Interviewer: The target is a DUF3764 domain-containing protein from an unclassified Synechococcus: MLTHIVTFDLAVPYSQWLEGFDAHAAKRTEFGITTVFRGKAADADDKVCVILQAEPGVLERFMEASAEAMKDAGHKPETTQVKVYTA

The starting binder is an antibody Fv, numbered sequentially along each chain: VH: QVQLLESGAVLARPGTSVKISCKASGFTITDFGMHWVKQRPGQGLEWIGGNDLIIGKTMYDPKFQGRVTITADTSTSTVFMELSSLRSEDTAVYYCARGFLHLLRYWGQGTLVTVSS VL: DIQMTQSPSSLSASVGDRVTITCKASQDIDDRLSWYQQKPEKAPKSLIYYATRLVDGVPSRFSGSGSGTDYTLTISSLQPEDFATYYCLQLNKLSGTFGGGTKVEIK

How does it sit?

Designer: Mostly against two helical stretches of the target. Heavy Phe100 lies between them, touching Gly20, His24, Ala69, Asp72 and Ala73. Heavy Arg98 and Arg105 pair with acids on the Glu68–Asp72 side, and light Arg32 with Glu19. All structures and binding changes here are computed, not measured.

Interviewer: Heavy Thr30 grazes target Lys27, and light Arg32 has that salt bridge. Would heavy T30W with light R32S be a step backward?

Designer: Yes, predicted binding worsens sharply, and no reliable pose emerges. Losing the charge pair may contribute, as may tryptophan's bulk.

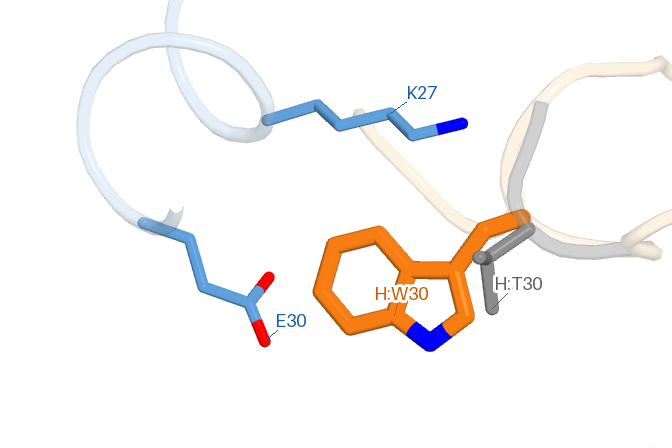
Heavy T30W near target Lys27 and Glu30, with the old side chain gray, the new orange and target residues blue. Throughout, dashed lines are the polar contacts of just the one model drawn; a bond that most other predictions lack is treated as absent in the text.

Interviewer: Light Tyr50 rests on target Pro13 and Gln16, while light Arg53 brushes Ala11. What is the net effect of light Y50R and R53W?

Designer: A large predicted loss, with the placement uncertain. This patch may prefer a ring at light 50.

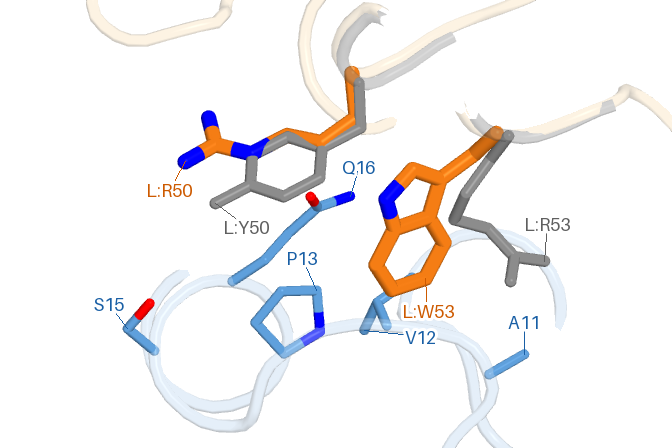
Light Y50R and R53W near target Ala11, Pro13 and Gln16.

Interviewer: Heavy Arg105 pairs with target Asp72, and light Arg32 with Glu19. Does heavy R105I with light R32F help or harm?

Designer: It harms badly in the prediction, leaving no convincing pose. Neither greasy replacement can balance an acid's charge.

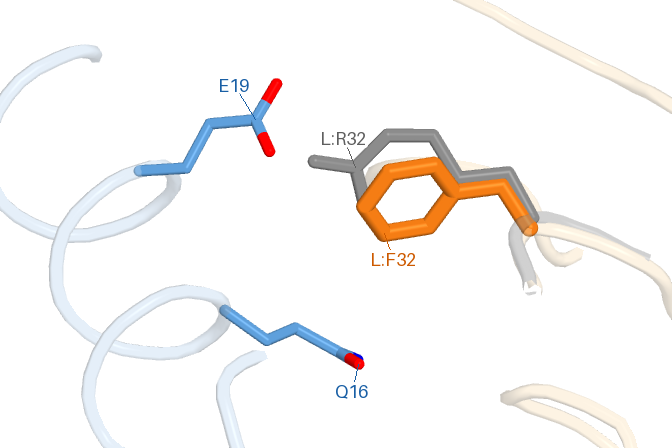
Light R32F near target Gln16 and Glu19.

Interviewer: Light Tyr49, in the framework, leans on target Val12, and light Arg53 skims Ala11. Are light Y49H and R53N bad news?

Designer: No, good news: predicted binding improves, making this the current lead. Both new residues touch the Val12 region only lightly, and heavy Thr30 gains a hydrogen bond to Lys27. The contacts offer little explanation.

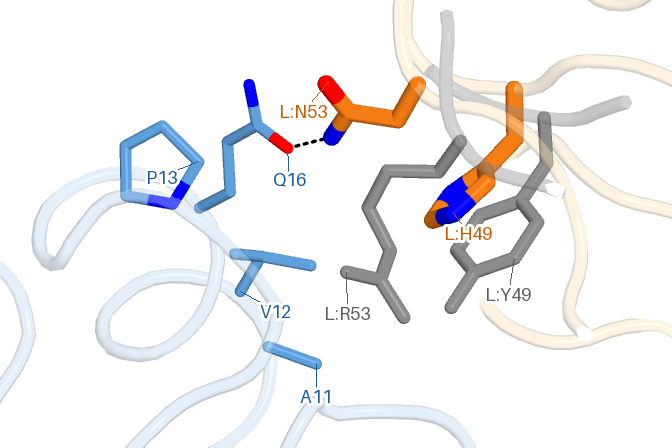
Light Y49H and R53N near target Val12, Pro13 and Gln16.

Interviewer: At the outset, heavy Phe32 covers target Glu68, Ala69 and Asp72, and heavy Leu101 meets Glu19. What is the impact of heavy F32I and L101F?

Designer: Predicted strength drops steeply, and the pose is unresolved. Both shapes change, so either could spoil the fit.

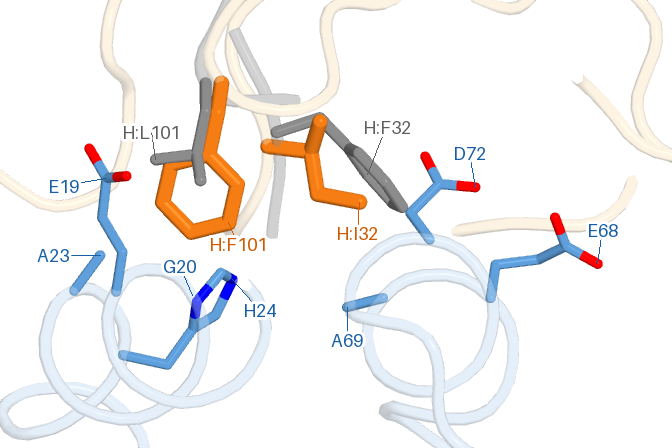
Heavy F32I and L101F near target Glu19, Ala69 and Asp72.

Interviewer: Heavy Asp31 salt-bridges target Lys27 and touches His24 and Ala69; light Tyr50 contacts Gln16. Is heavy D31L with light Y50W stronger or weaker than the current lead?

Designer: Stronger, as modelled, and both edits stay. Leu31 keeps the backbone bond to His24 and nestles against His24, Lys27, Ala65 and Ser66, while Trp50 spans Gln16 and Glu19. Broader packing apparently outweighs the lost salt bridge and two lost hydrogen bonds nearby.

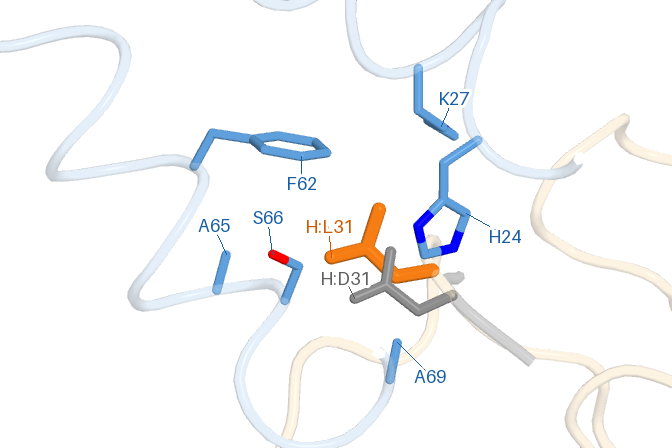
Heavy D31L near target His24, Lys27, Ala65 and Ser66.

Interviewer: Heavy Phe100 sits on target Gly20, His24, Ala69 and Asp72; light Asn53 touches Val12. Would heavy F100I with light N53F set us back?

Designer: Yes, a long way by prediction, with no dependable pose. Branched isoleucine may fill the space between the helices less well than a flat ring.

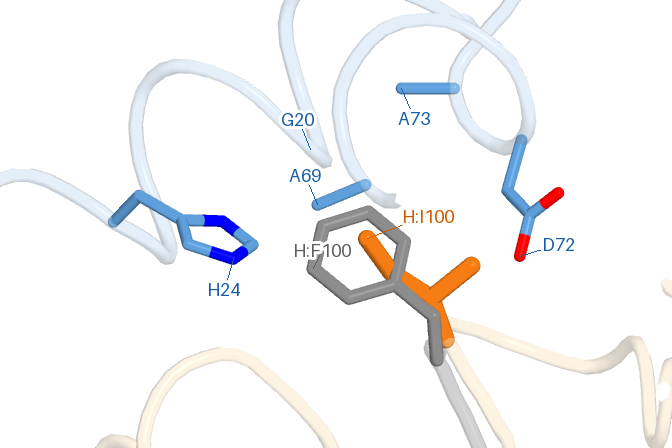
Heavy F100I near target Gly20, His24 and Ala69.

Interviewer: Heavy Gly33 has no lasting contact, and heavy Leu101 lies on target Glu19 and Gly20. What is the net effect of heavy G33S and L101P?

Designer: A predicted gain, giving a new lead. Ser33 still makes no stable contact, but Pro101 meets Asp72 and Ala73. Heavy Phe100 adds Ala23 and Met70, and heavy His102 hydrogen-bonds to Glu19. Proline may hold CDR-H3 in a better-fitting shape.

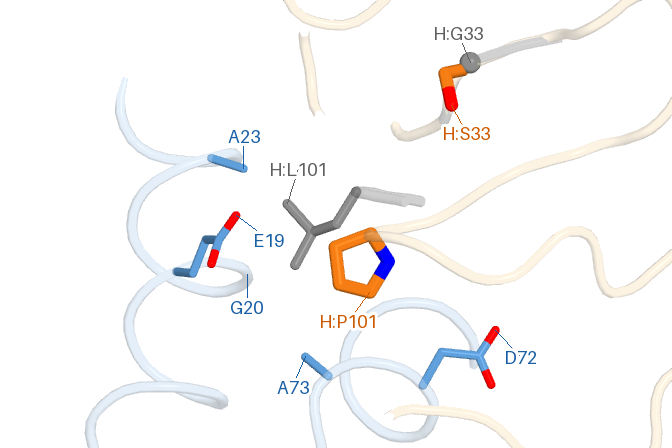
Heavy G33S and L101P near target Glu19, Asp72 and Ala73.

Interviewer: Heavy Leu53 grazes target Lys27, and heavy Tyr106 hydrogen-bonds to Glu68. Do heavy L53H and Y106W help or harm?

Designer: They are predicted to harm greatly. His53 stays marginal, Trp106 hardly reaches Glu68, and heavy Arg105 loses its Asp72 salt bridge. Tyrosine's hydroxyl probably helps secure this acidic edge.

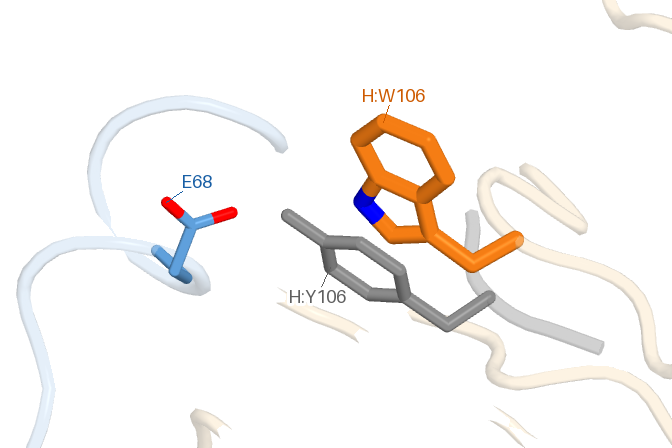
Heavy Y106W near target Glu68.

Interviewer: Heavy Arg105 and light Arg32 pair with target Asp72 and Glu19 respectively. Is heavy R105M with light R32K bad news?

Designer: Yes, very bad for predicted binding. Lys32 preserves its salt bridge while Met105 loses hold of the target, which points to the missing charge at heavy 105 without isolating it.

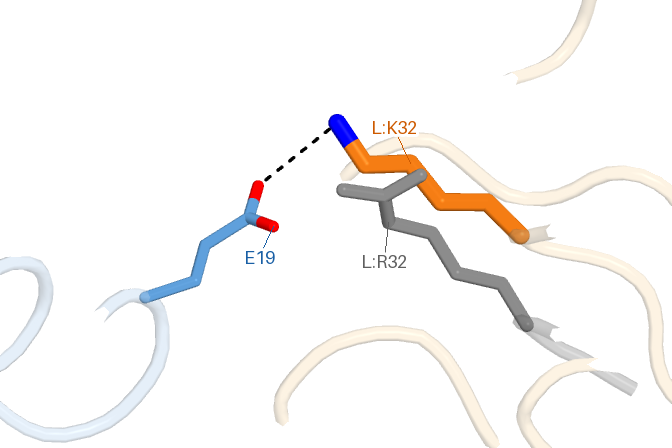
Light R32K near target Glu19.

Interviewer: Heavy Phe100 now contacts target Gly20, Ala23, His24, Ala69 and Met70; light Lys93 touches nothing consistently. What impact does heavy F100I with light K93R have?

Designer: Computed strength falls sharply, with no trustworthy pose. The light edit is conservative and away from the contacts, so suspicion again falls on isoleucine.

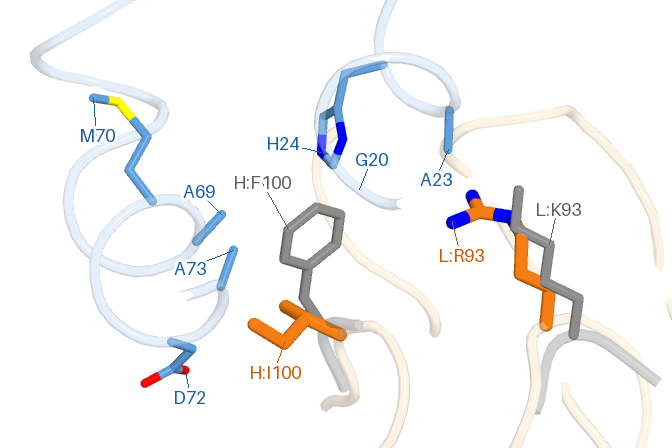
Heavy F100I and light K93R, with target Gly20, His24 and Ala69.

Interviewer: Heavy Phe32 rests on target Ala69, and heavy Phe100 lies between the helices. Is the heavy F32L and F100H variant stronger or weaker?

Designer: Much weaker in the model, and its position is unclear. Histidine's smaller, polar ring may suit this alanine-lined surface poorly, though Phe32's loss could also matter.

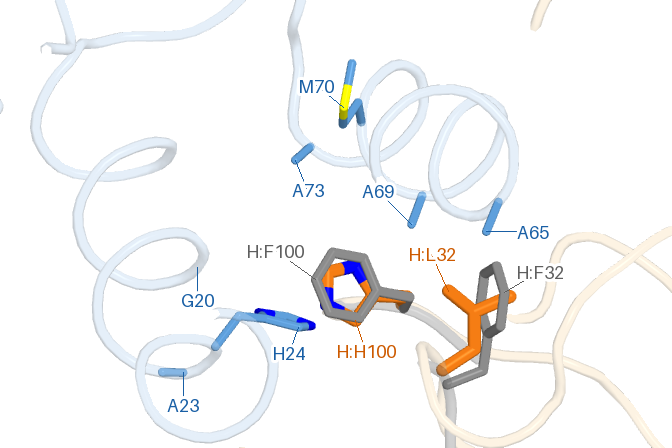
Heavy F32L and F100H near target Ala23, His24 and Ala69.

Interviewer: Heavy Leu31 touches target His24, Lys27, Phe62, Ala65 and Ser66; light His49 now packs against Asp72 and bonds to its backbone. Would reverting both, with heavy L31D and light H49Y, be a step backward?

Designer: Yes, a big one, as predicted. Asp31 regains the Lys27 salt bridge but gives up most of leucine's packing, and Tyr49 returns to Val12. The charge pair seems poor compensation.

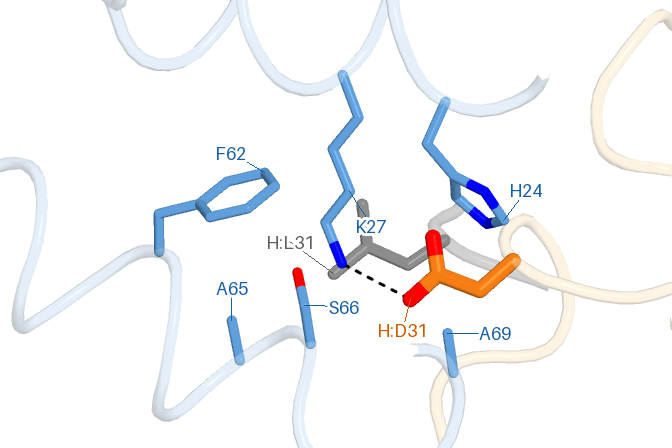
Heavy L31D near target His24, Lys27, Phe62 and Ser66.

Interviewer: Heavy Phe100 sits between the helices, with heavy Pro101 on target Asp72 and Ala73. What is the net effect of heavy F100Y and P101N?

Designer: Essentially none is predicted, so the lead stands. Tyr100 packs much as the starting phenylalanine does, while Asn101 makes only glancing contacts. New heavy-chain contacts with Ala65 and Glu68 may offset lost bonds to Glu19 and Asp72.

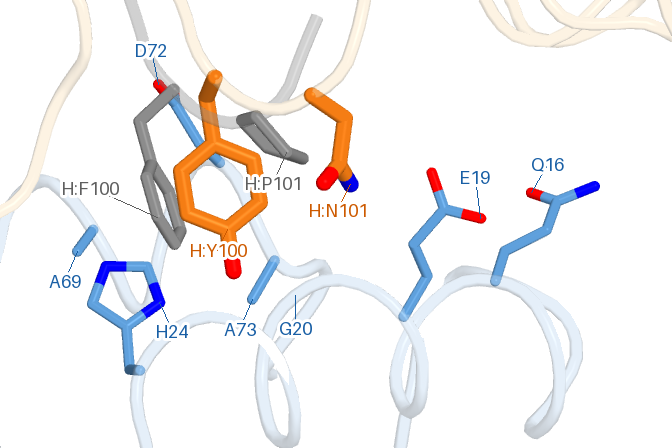
Heavy F100Y and P101N near target Gly20, His24 and Asp72.

Interviewer: Light Asp31 hydrogen-bonds to target Gln16, and light His49 to the Asp72 backbone. Do light D31G and H49Y help or harm?

Designer: They help predicted binding and join the lead. Tyr49 now bonds to the Lys71 backbone and packs against Asp72. Gly31 scarcely meets Gln16, but light Asp30's backbone takes over that bond, perhaps through added flexibility. Tyrosine is evidently acceptable here, suggesting heavy L31D drove the earlier loss.

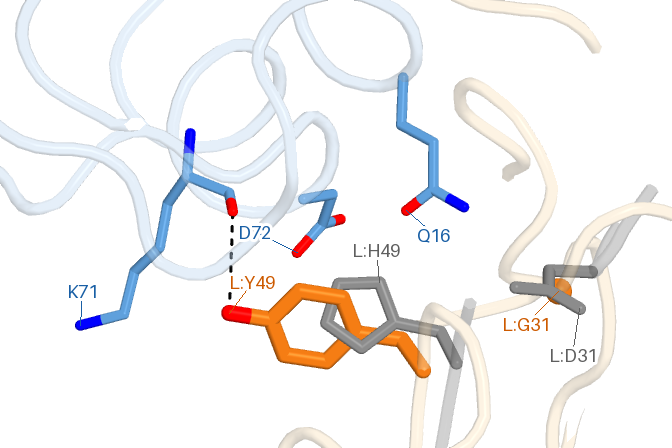
Light D31G and H49Y near target Gln16, Lys71 and Asp72.

Interviewer: Heavy Thr30 brushes target Lys27; heavy Phe100 covers Gly20, Ala23, His24 and Ala69. Are heavy T30N and F100Y bad news?

Designer: Yes, the predicted loss is large. Asn30 meets Lys27, and Tyr100 bonds to His24 and the Gly20 backbone, but packs less widely. Heavy Leu31 loses its His24 packing and heavy His102 its Glu19 bond. Given the earlier neutral result, tyrosine's fit may depend on its neighbours.

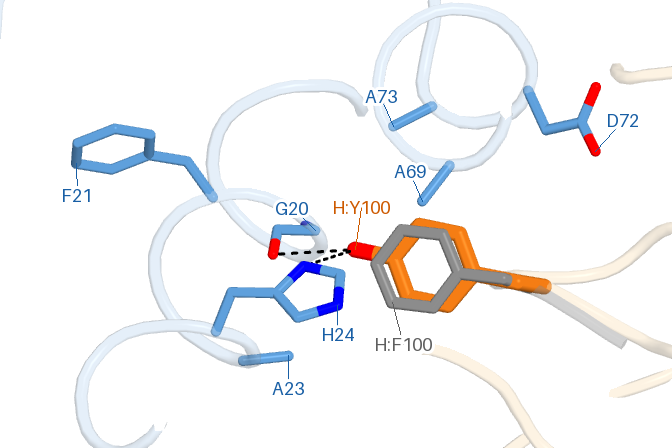
Heavy F100Y near target Gly20, Ala23 and His24.

Interviewer: Heavy Thr28 skims target Ala65, and heavy Phe32 rests on Ala69. What is the impact of heavy T28N and F32N?

Designer: Predicted strength decreases. Both asparagines make only faint contact, heavy Arg98 loses its Glu68 salt bridge, and heavy Pro101 leaves Asp72 and Ala73. Phe32's ring may brace these neighbours.

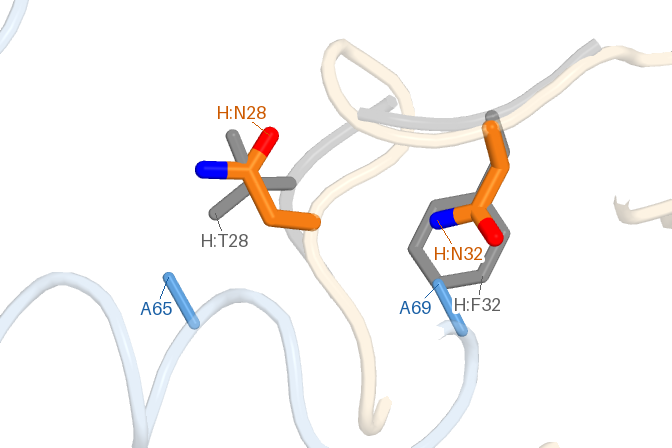
Heavy T28N and F32N near target Ala65 and Ala69.

Interviewer: Which design comes out best?

Designer: The lead from the light D31G and H49Y round: VH: QVQLLESGAVLARPGTSVKISCKASGFTITLFSMHWVKQRPGQGLEWIGGNDLIIGKTMYDPKFQGRVTITADTSTSTVFMELSSLRSEDTAVYYCARGFPHLLRYWGQGTLVTVSS VL: DIQMTQSPSSLSASVGDRVTITCKASQDIDGRLSWYQQKPEKAPKSLIYWATNLVDGVPSRFSGSGSGTDYTLTISSLQPEDFATYYCLQLNKLSGTFGGGTKVEIK

It carries heavy D31L, G33S and L101P and light D31G, Y50W and R53N, with light Tyr49 restored. Predicted binding is far better than at the start, and the modelled interface is confident.

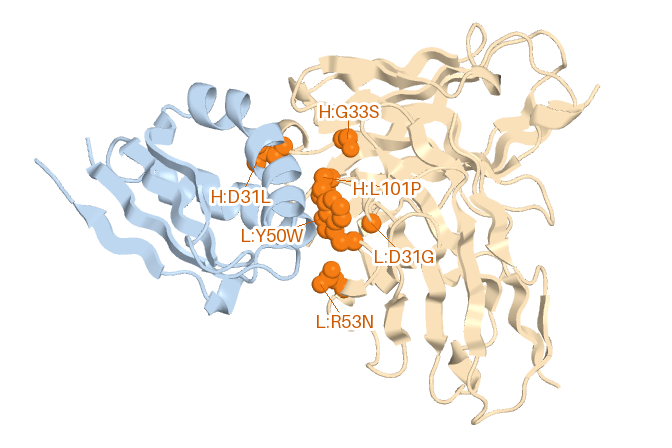
The final complex, target pale blue and binder pale orange, with side chains that differ from the start as orange spheres.

Interviewer: What does this target want from a binder?

Designer: Paired edits leave individual credit uncertain, but the predictions favor a nonpolar centre: heavy Phe100 between the helices, Leu31 beside target His24, Phe32 on Ala69 and Pro101 against Asp72 and Ala73. Around it, they favor positive charges at heavy 98 and 105 facing Glu68 and Asp72, and at light 32 facing Glu19, with heavy Tyr106 and His102 bonding to Glu68 and Glu19. Aromatic rings suit light 49 and 50, near Asp72 and Gln16. They argue against neutralizing those arginines, restoring aspartate at heavy 31, or giving up the phenylalanines at heavy 32 and 100, where even tyrosine at 100 at best breaks even.